The target was the antibiotic biosynthesis monooxygenase from Sphingomonas.

Target sequence: MDGARFLRIGGRFMPRHRGGQVMLIVTGAVIAAPDTVDTIVAEAARHVAQSRTERGCIAHAWHRDPDDPLRIVFLERWTDMAALRTHFAHPGSARFMTTMRGHAQAIEPIEIFEAMPVAP

Starting binder sequence: MKKFYVNGKELKVTKIIVDGKEYELVGVVEEDDVVTLYFIDENGNYYAAFAPAKDAEESLEKFDGMPLFEIEEEEVKEALQ

A model of the two together, with the target as the first chain:
């Protein structure tokens, strides 16, 4: 399994928007084992709660995948890349990753996207 | 051979091991109180990690779970210009 990736996404071609604000969306997931899922969920909850206190965190949440109860999914929104770099450098993020590496069967890549709300 | 500095101090550790795989430091970029650490593996693939600038040496000595983000060589070159 490949490690986490940066995706460089630029609005090259005439984005249609109504004064939208660029933000960052982060996605990720970990695959637990039956005997480690409680540990992973506890750490996910701690990490999300701490992340929500950080500058630039618009949203940070974890969920169980309804089609795979061992798959824990993360969805995040951040105001800018500086906030996100600070978040990845935070000791709480290192604790989170250490726990996942020690207990998960797999860690899906973390992906980062530039995003802009659009009007319907 | 190639030397790297954070806060004016040379980084002595330039290799990390994650899950048994070696990564070698190829660049650093400081921005505010965060340092971005760029690595290459034995296959020529590039990666980034983030550490507090004040703890960069300790982070390299005890690389303890920070995510490694795979990135393209072009991104590394642009960051190190």
């Amino acid at each position: 399994m490949d490690g986490a990736r940066f995706l460089r996404i630029g609005g090259r071609f005439m984005p249609r928007h109504r004064g939208g604000q660029v933000m960052l969306i982060v996605t990720g997931a970990v695959i637990a084992a039956p005997d480690t899922v409680d540990t992973i969920v506890a750490e996910a909850a701690r990490h999300v709660a701490q992340s929500r206190t950080e500058r630039g965190c618009i949203a940070h949440a974890w969920h169980r995948d309804p089609d795979d109860p061992l798959r824990i999914v993360f969805l995040e929104r951040w105001t800018d890349m500086a906030a996100l770099r600070t978040h990845f450098a935070h000791p709480g993020s290192a604790r989170f990753m250490t726990t996942m590496r020690g207990h998960a069967q797999a860690i899906e890549p973390i992906e980062i996207f530039e995003a802009m709300p659009v009007a319907p | 051979m190639k030397k790297f500095y954070v806060n004016g101090k040379e980084l002595k550790v330039t290799k990390i091991i994650v899950d048994g795989k070696e990564y070698e430091l190829v660049g650093v970029v400081e921005e505010d109180d965060v340092v971005t650490l760029y690595f290459i593996d034995e296959n020529g693939n590039y990666y980034a990690a983030f550490a507090p600038a004040k703890d960069a040496e300790e982070s390299l000595e005890k690389f303890d779970g920070m995510p490694l983000f795979e990135i393209e060589e072009e991104e590394v070159k642009e960051a190190l210009q």

All structures and binding effects here are model predictions, and experiments might show something different.

In round 1, F50R+L68A was predicted to be very harmful. In the starting design, which served as the first reference, F50 on binder strand 4 lay against target R85, F88 and A89, while loop residue L68 only grazed target A4 and R101. The variant could not be placed reliably. An arginine would plausibly suit the first site poorly, bringing positive charge beside target R85 and removing a hydrophobic ring.

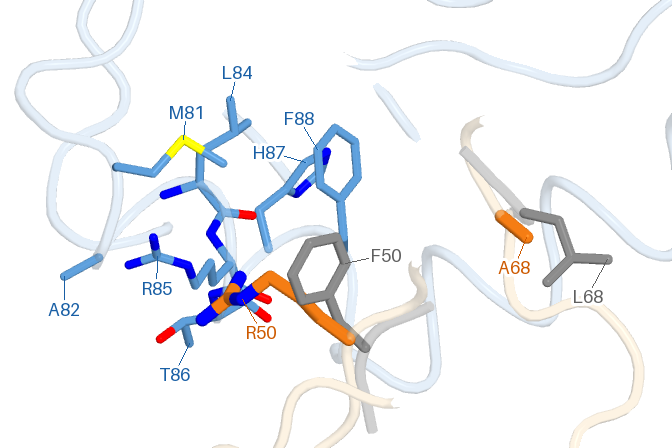
F50R+L68A near target R85, T86 and F88, with the variant laid onto the earlier pose (old side chains gray, new ones orange, target residues blue). These views use one predicted model apiece and draw its polar contacts as dashes; the discussion ignores those that don't recur across predictions.

Round 2, A51V+D64P+F69N, ranked far worse. Binder loop residue F69 had packed against target F88, I110 and I112, a nonpolar patch that the small, polar asparagine scarcely reached. P64 lacked the backbone hydrogen bond that D64 had made to target T98, and position 51 on strand 4 remained marginal. The binder shifted, and its V34 left target T86.

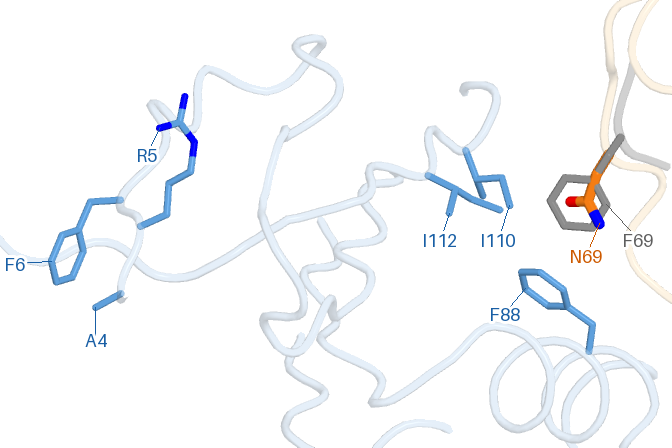
F69N with target F88, I110 and I112.

F50V+L68N+E70H, in round 3, was computed to be highly unfavorable, and no dependable pose emerged. Binder loop residues L68 and E70 had been peripheral, the latter brushing target R5 and F6. Valine is hydrophobic, but was perhaps too short to span target R85, F88 and A89 as F50 had.

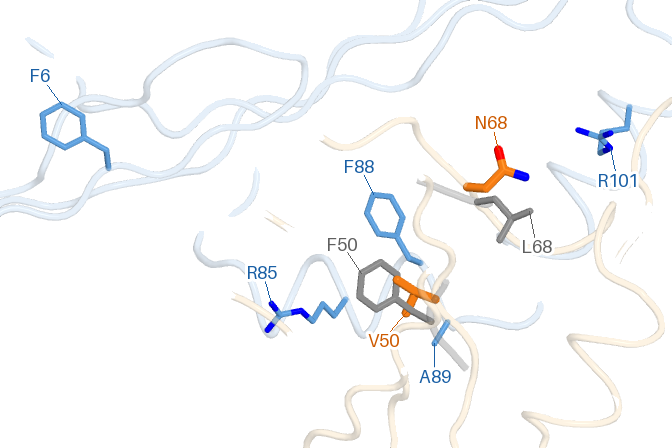
F50V+L68N with target R85, F88, A89 and R101.

With S59Q+D64P in round 4, predicted affinity increased, and this design became the reference. S59 on binder helix 1 had made no lasting contact, whereas the longer glutamine hydrogen-bonded to the backbone of target A89 and packed against target A94. P64 gave up the bond to target T98. As the pose shifted, binder V18 met target R101 and binder E31 lost its salt bridge to target R85. The added reach of glutamine was a plausible source of the gain, although the edits were not separated.

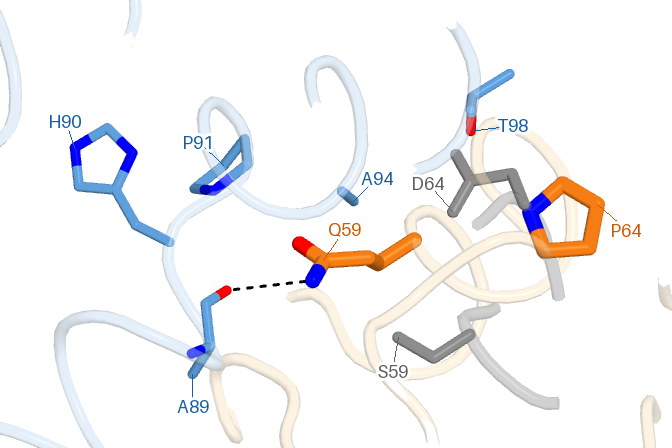
S59Q+D64P with target A89, P91, A94 and T98.

Round 5 introduced D33K+Q59S, which ranked worse. Returning to serine removed the contacts with target A89 and A94, and K33 lost the faint touch that binder loop residue D33 had made on target T86. The salt bridge from binder E31 to target R85 returned in a shifted pose, apparently without making up the difference.

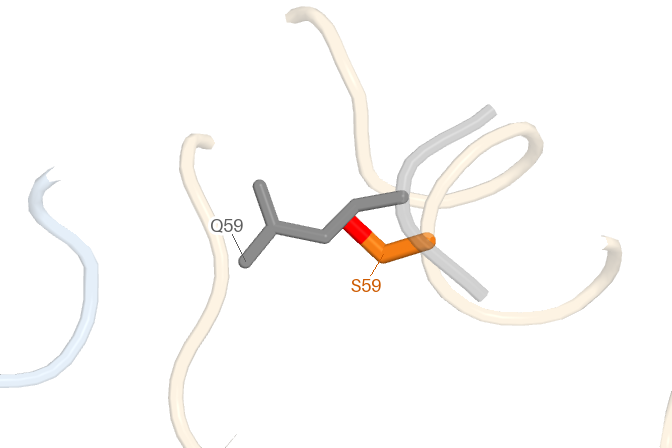
Q59S, with the old binder laid onto the new pose and no target residue close enough to draw.

In round 6, E57D+F63Y+M66L was predicted to be helpful and was carried forward. In the binder loop, Y63 kept the aromatic packing on target A94 and R95, and L66 kept the backbone hydrogen bond to target R101. Position 57 on helix 1 stayed clear of the target. Binder G65 gained a backbone hydrogen bond to target T98, while binder P52 left target A89. These conservative edits may have seated the loop better along the target helix.

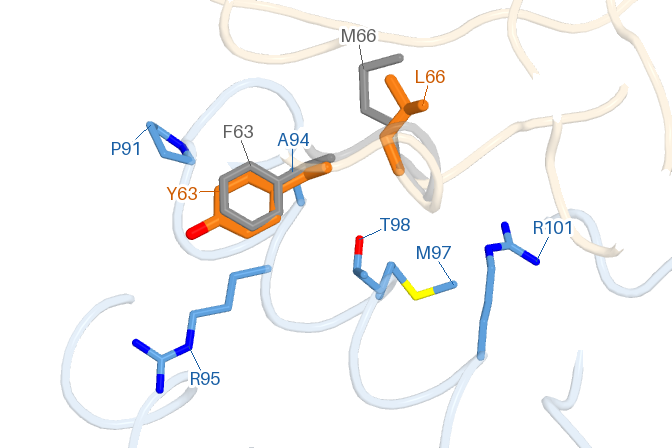
F63Y+M66L with target A94, R95, T98 and R101.

Predicted affinity decreased sharply with D19G+Y47F+L68F in round 7. Binder loop residue D19 had formed a salt bridge with target R101, which glycine could not replace. F68 lost even a light touch on that arginine, and position 47 on strand 4 made no contact in either form. The pose moved, separating binder Q59 from target A89 and A94 and binder V34 from target T86.

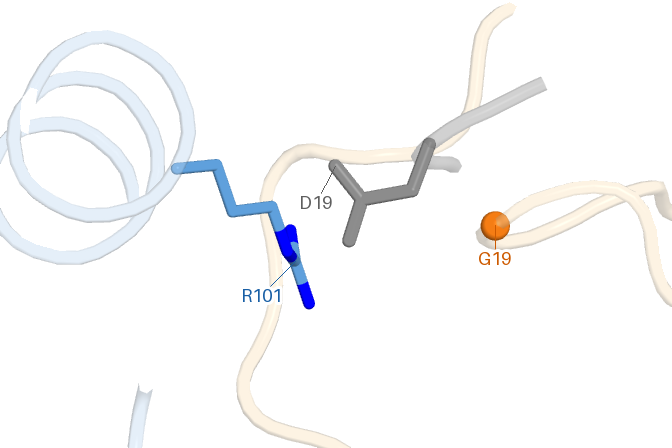
D19G with target R101.

Round 8, V18E+Y63L+F69K, was predicted to be severely damaging, leaving no trustworthy pose. Binder V18 on strand 1 had rested on target R101, Y63 on target A94 and R95, and F69 on target F88 and I110. A charged lysine seemed especially ill suited to that nonpolar pair, but all of these contacts were altered together.

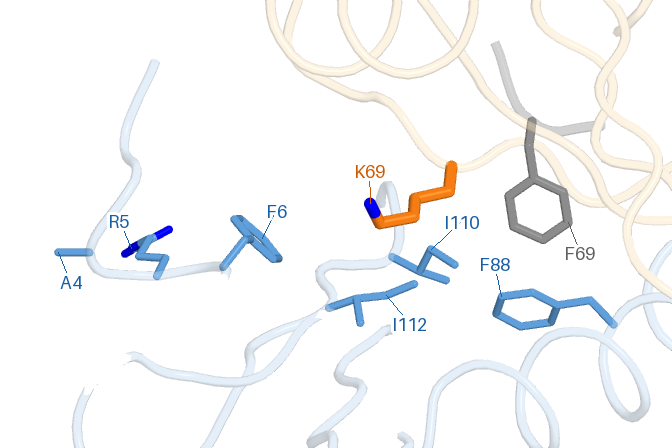
F69K with target F88, I110 and I112.

F50W+I71F+E75Q ranked far worse in round 9. Tryptophan still covered target R85, F88 and A89, and binder positions 71 (loop) and 75 (helix 2) had no steady contact before or after. The binder shifted, however, regaining the contact of P52 with target A89 but breaking the bond from G65 to target T98. The larger ring may have displaced it.

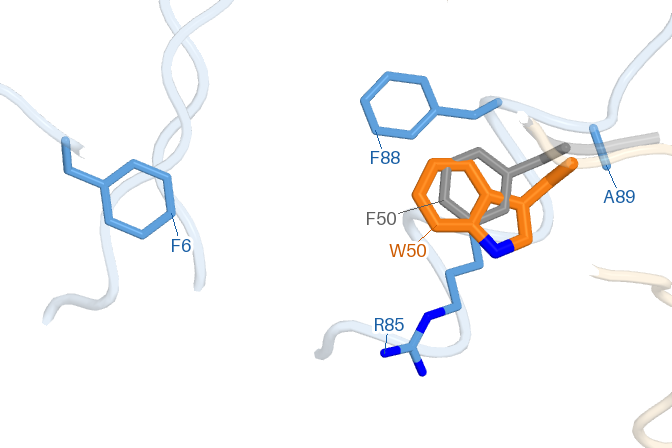
F50W with target R85, F88 and A89.

In round 10, Y63Q+L66P+F69H was computed to be strongly unfavorable. The binder adopted a different pose, in which Q63 no longer packed on target A94 and R95, P66 lacked the backbone bond to target R101, and H69 lay on target M97 instead of F88 and I110. More polar side chains and a proline-constrained backbone probably matched this loop's partners less well.

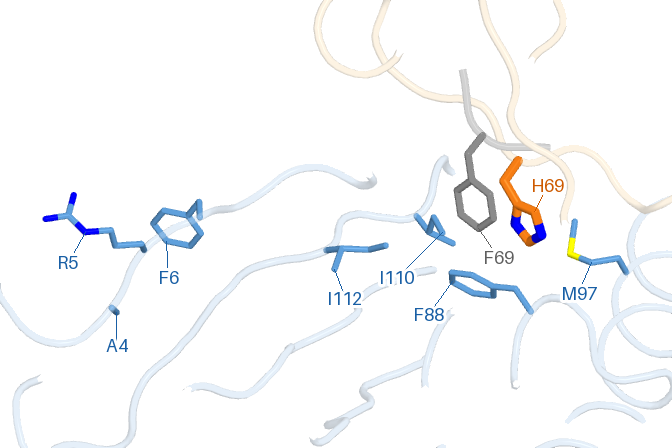
F69H with target F88, M97 and I110.

Q59Y+G65D+I71V, in round 11, was predicted to be harmful despite forming new contacts. Binder Y59 hydrogen-bonded to the backbone of target H90 as well as A89, but left target A94. D65 formed a salt bridge with target R101 and lost the backbone bond to target T98, while position 71 remained out of contact. In the shifted pose, binder V18 and D19 both released target R101 and Y63 left target R95, so the new salt bridge appeared merely to replace an old one.

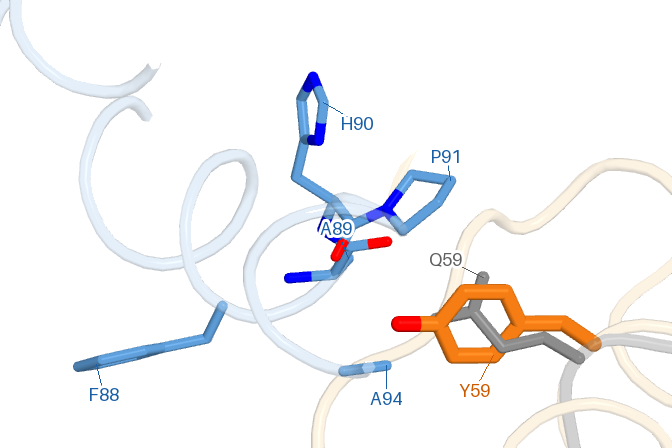
Q59Y with target A89, H90, P91 and A94, the old binder laid onto the new pose.

For P67V+E70Q in round 12, predicted affinity decreased. Valine packed on target M97 as proline had, and binder position 70 had no steady partner either way. The pose nonetheless shifted, bringing binder P52, P64 and F69 into new contacts but pulling Q59 from target A89 and A94 and Y63 from target R95. The rigidity of P67 may have helped to hold the loop in place.

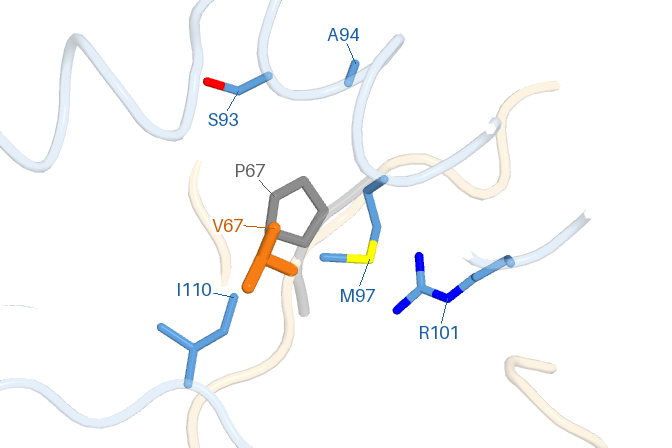
P67V with target A94, M97 and I110.

Round 13, E31M+V34A+Y63V, was predicted to be very damaging, and the binder's placement became uncertain. Methionine removed the negative charge on binder strand 2 near target R85. The other edits shortened V34 on strand 3, which had lain against target T86 and A89, and Y63, which had covered target A94 and R95. Lost packing at both sites was a likely contributor.

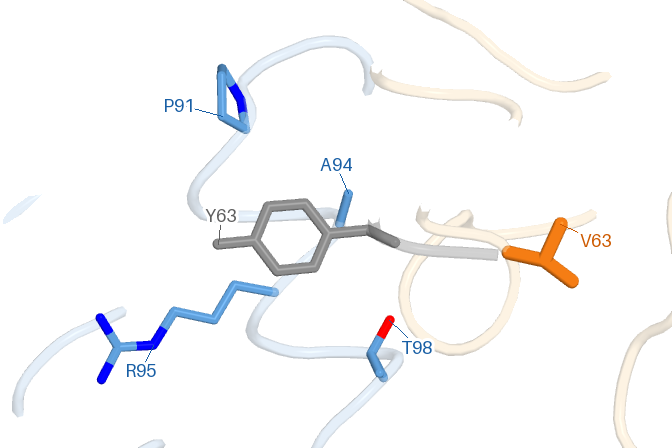
Y63V with target A94, R95 and T98, the variant laid onto the earlier pose.

In round 14, I17T+A48K+E61K was computed to be favorable and became the new reference. These binder positions, on strand 1, strand 4 and helix 1 respectively, made no steady contact with the target before or after. The edits made the binder less negatively charged, but the contacts did not explain the gain.

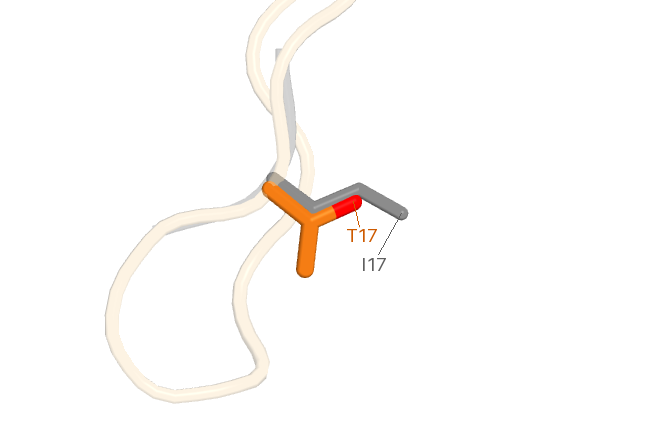
I17T, with no target residue close enough to draw.

E31K+F50W+A51F ranked far worse in round 15. Binder E31 formed a salt bridge with target R85 in the reference, and lysine, with the opposite charge, made no contact. W50 reached target M81 but left A89, and F51 only skimmed the target. Binder P67 and F69 gained packing on target I110 and I112 respectively, while Q59 lost its hold and V34 left target T86. Both the charge reversal and the added bulk on strand 4 could have contributed.

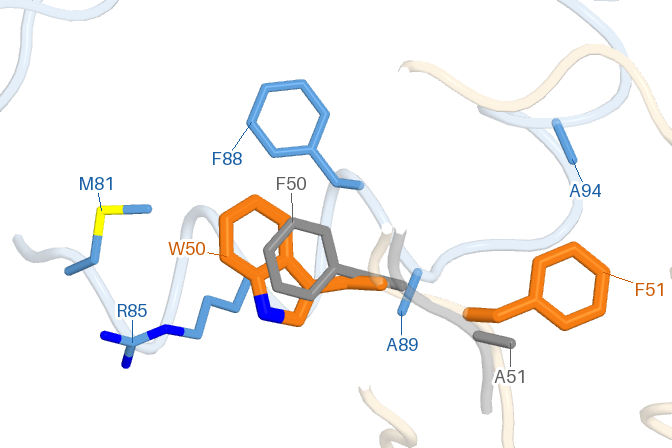
F50W+A51F with target M81, R85, F88 and A89.

Round 16, D19Y+L66V+L68M, was predicted to be unfavorable. Binder Y19 only grazed target R101, where aspartate had formed a salt bridge. The shorter V66 retained the backbone bond to that arginine but lost leucine's packing on target A94, and M68 remained peripheral. The result suggested that charge at position 19, reach at position 66, or both were useful.

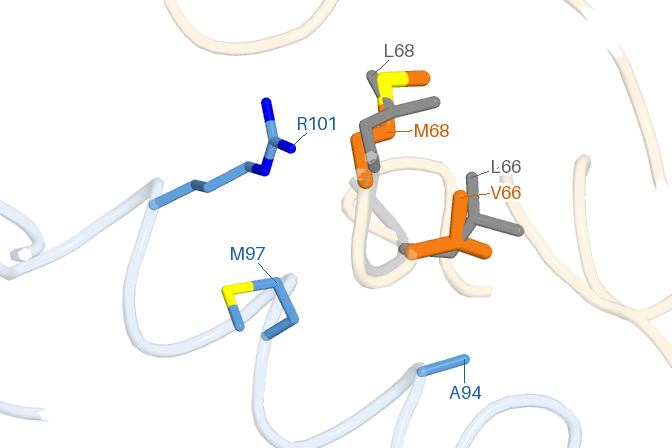
L66V+L68M with target A94, M97 and R101.

Predicted affinity fell steeply with D19Y+Q59A+F69L in round 17. Here binder Y19 packed on target R101 and bonded to its backbone, and L69 still touched target F88 and I110. Alanine, however, lost the contacts of Q59 with target A89, P91 and A94. The pose shifted, drawing binder Y63 off target R95 and L66 off target A94, consistent with Q59 helping to position the binder.

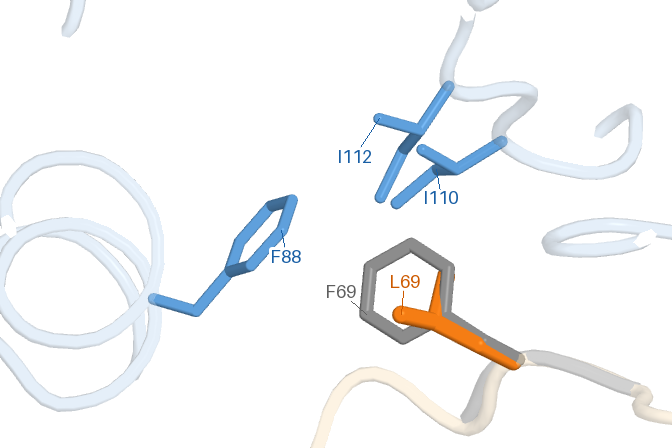
F69L with target F88, I110 and I112, the old binder laid onto the new pose.

In round 18, L66Q+L68Y+F69L ranked worse. Binder Q66 still packed on target A94 but lost the backbone bond to target R101. Y68 settled against that arginine and may have competed with binder D19, whose salt bridge disappeared. L69 reached target I110 but not F88, suggesting that leucine covered this patch less reliably than phenylalanine.

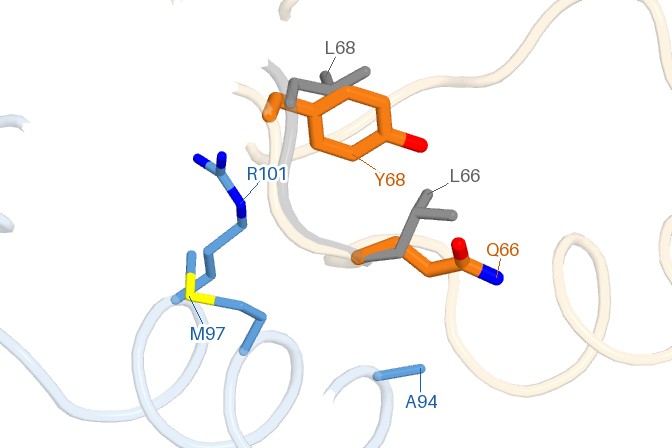
L66Q+L68Y with target A94, M97 and R101.

Y63W+P67V+F69E, in round 19, was predicted to be highly damaging and gave no reliable pose. The edits enlarged the binder ring lying on target A94, R95 and T98, removed the proline against target M97, and introduced a negative charge at the position facing target F88 and I110. Burying glutamate against those nonpolar residues would be expected to be costly.

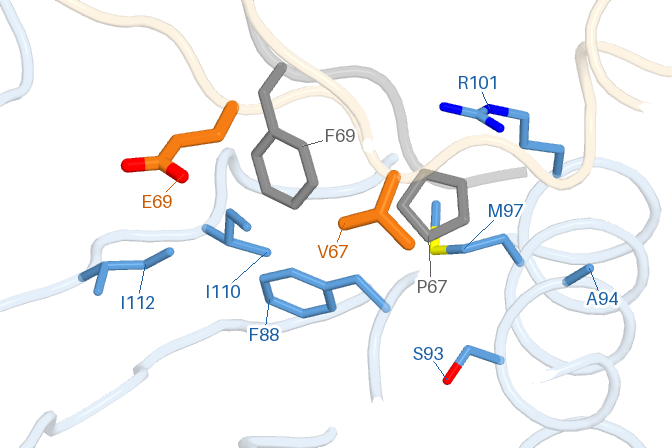
P67V+F69E with target F88, M97, I110 and I112.

The best design overall was that of round 14, which carried I17T+A48K+E57D+S59Q+E61K+F63Y+D64P+M66L. It ranked far better than the starting design, and its interface was predicted with confidence.

Final binder sequence: MKKFYVNGKELKVTKITVDGKEYELVGVVEEDDVVTLYFIDENGNYYKAFAPAKDADEQLKKYPGLPLFEIEEEEVKEALQ

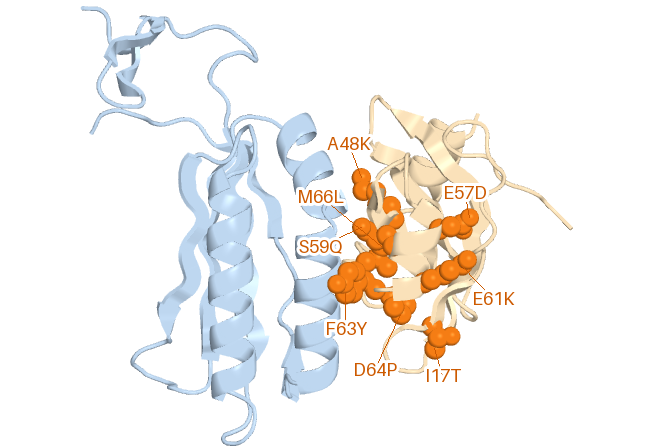
The final complex, with the target pale blue, the binder pale orange and side chains that differ from the start shown as orange spheres.

Because edits always came in combination, the preferences at individual positions remained inferences. The predictions favored a binder that covered the target's helical surface from R85 to R101 and the nearby I110. Phenylalanine was preferred at binder position 50, against target R85, F88 and A89, and at position 69, against target F88 and I110. Smaller nonpolar residues completed the packing, with binder V34 on target T86 and A89, L66 on target A94 and P67 on target M97, while binder Y63 laid its ring across target A94, R95 and T98.

Around this core, the predictions favored glutamine at binder position 59 to reach the backbone of target A89, and a loop shape that let the backbone of binder G65 and L66 bond to target T98 and R101. The target's arginines were matched by acidic partners, binder E31 for R85 and binder D19 for R101, with binder V18 packing alongside. They disfavored designs with charged, polar or smaller residues at binder positions 50, 63 or 69, tryptophan at 50 or 63, a shortened side chain at 59, or new contacts gained at the expense of established ones.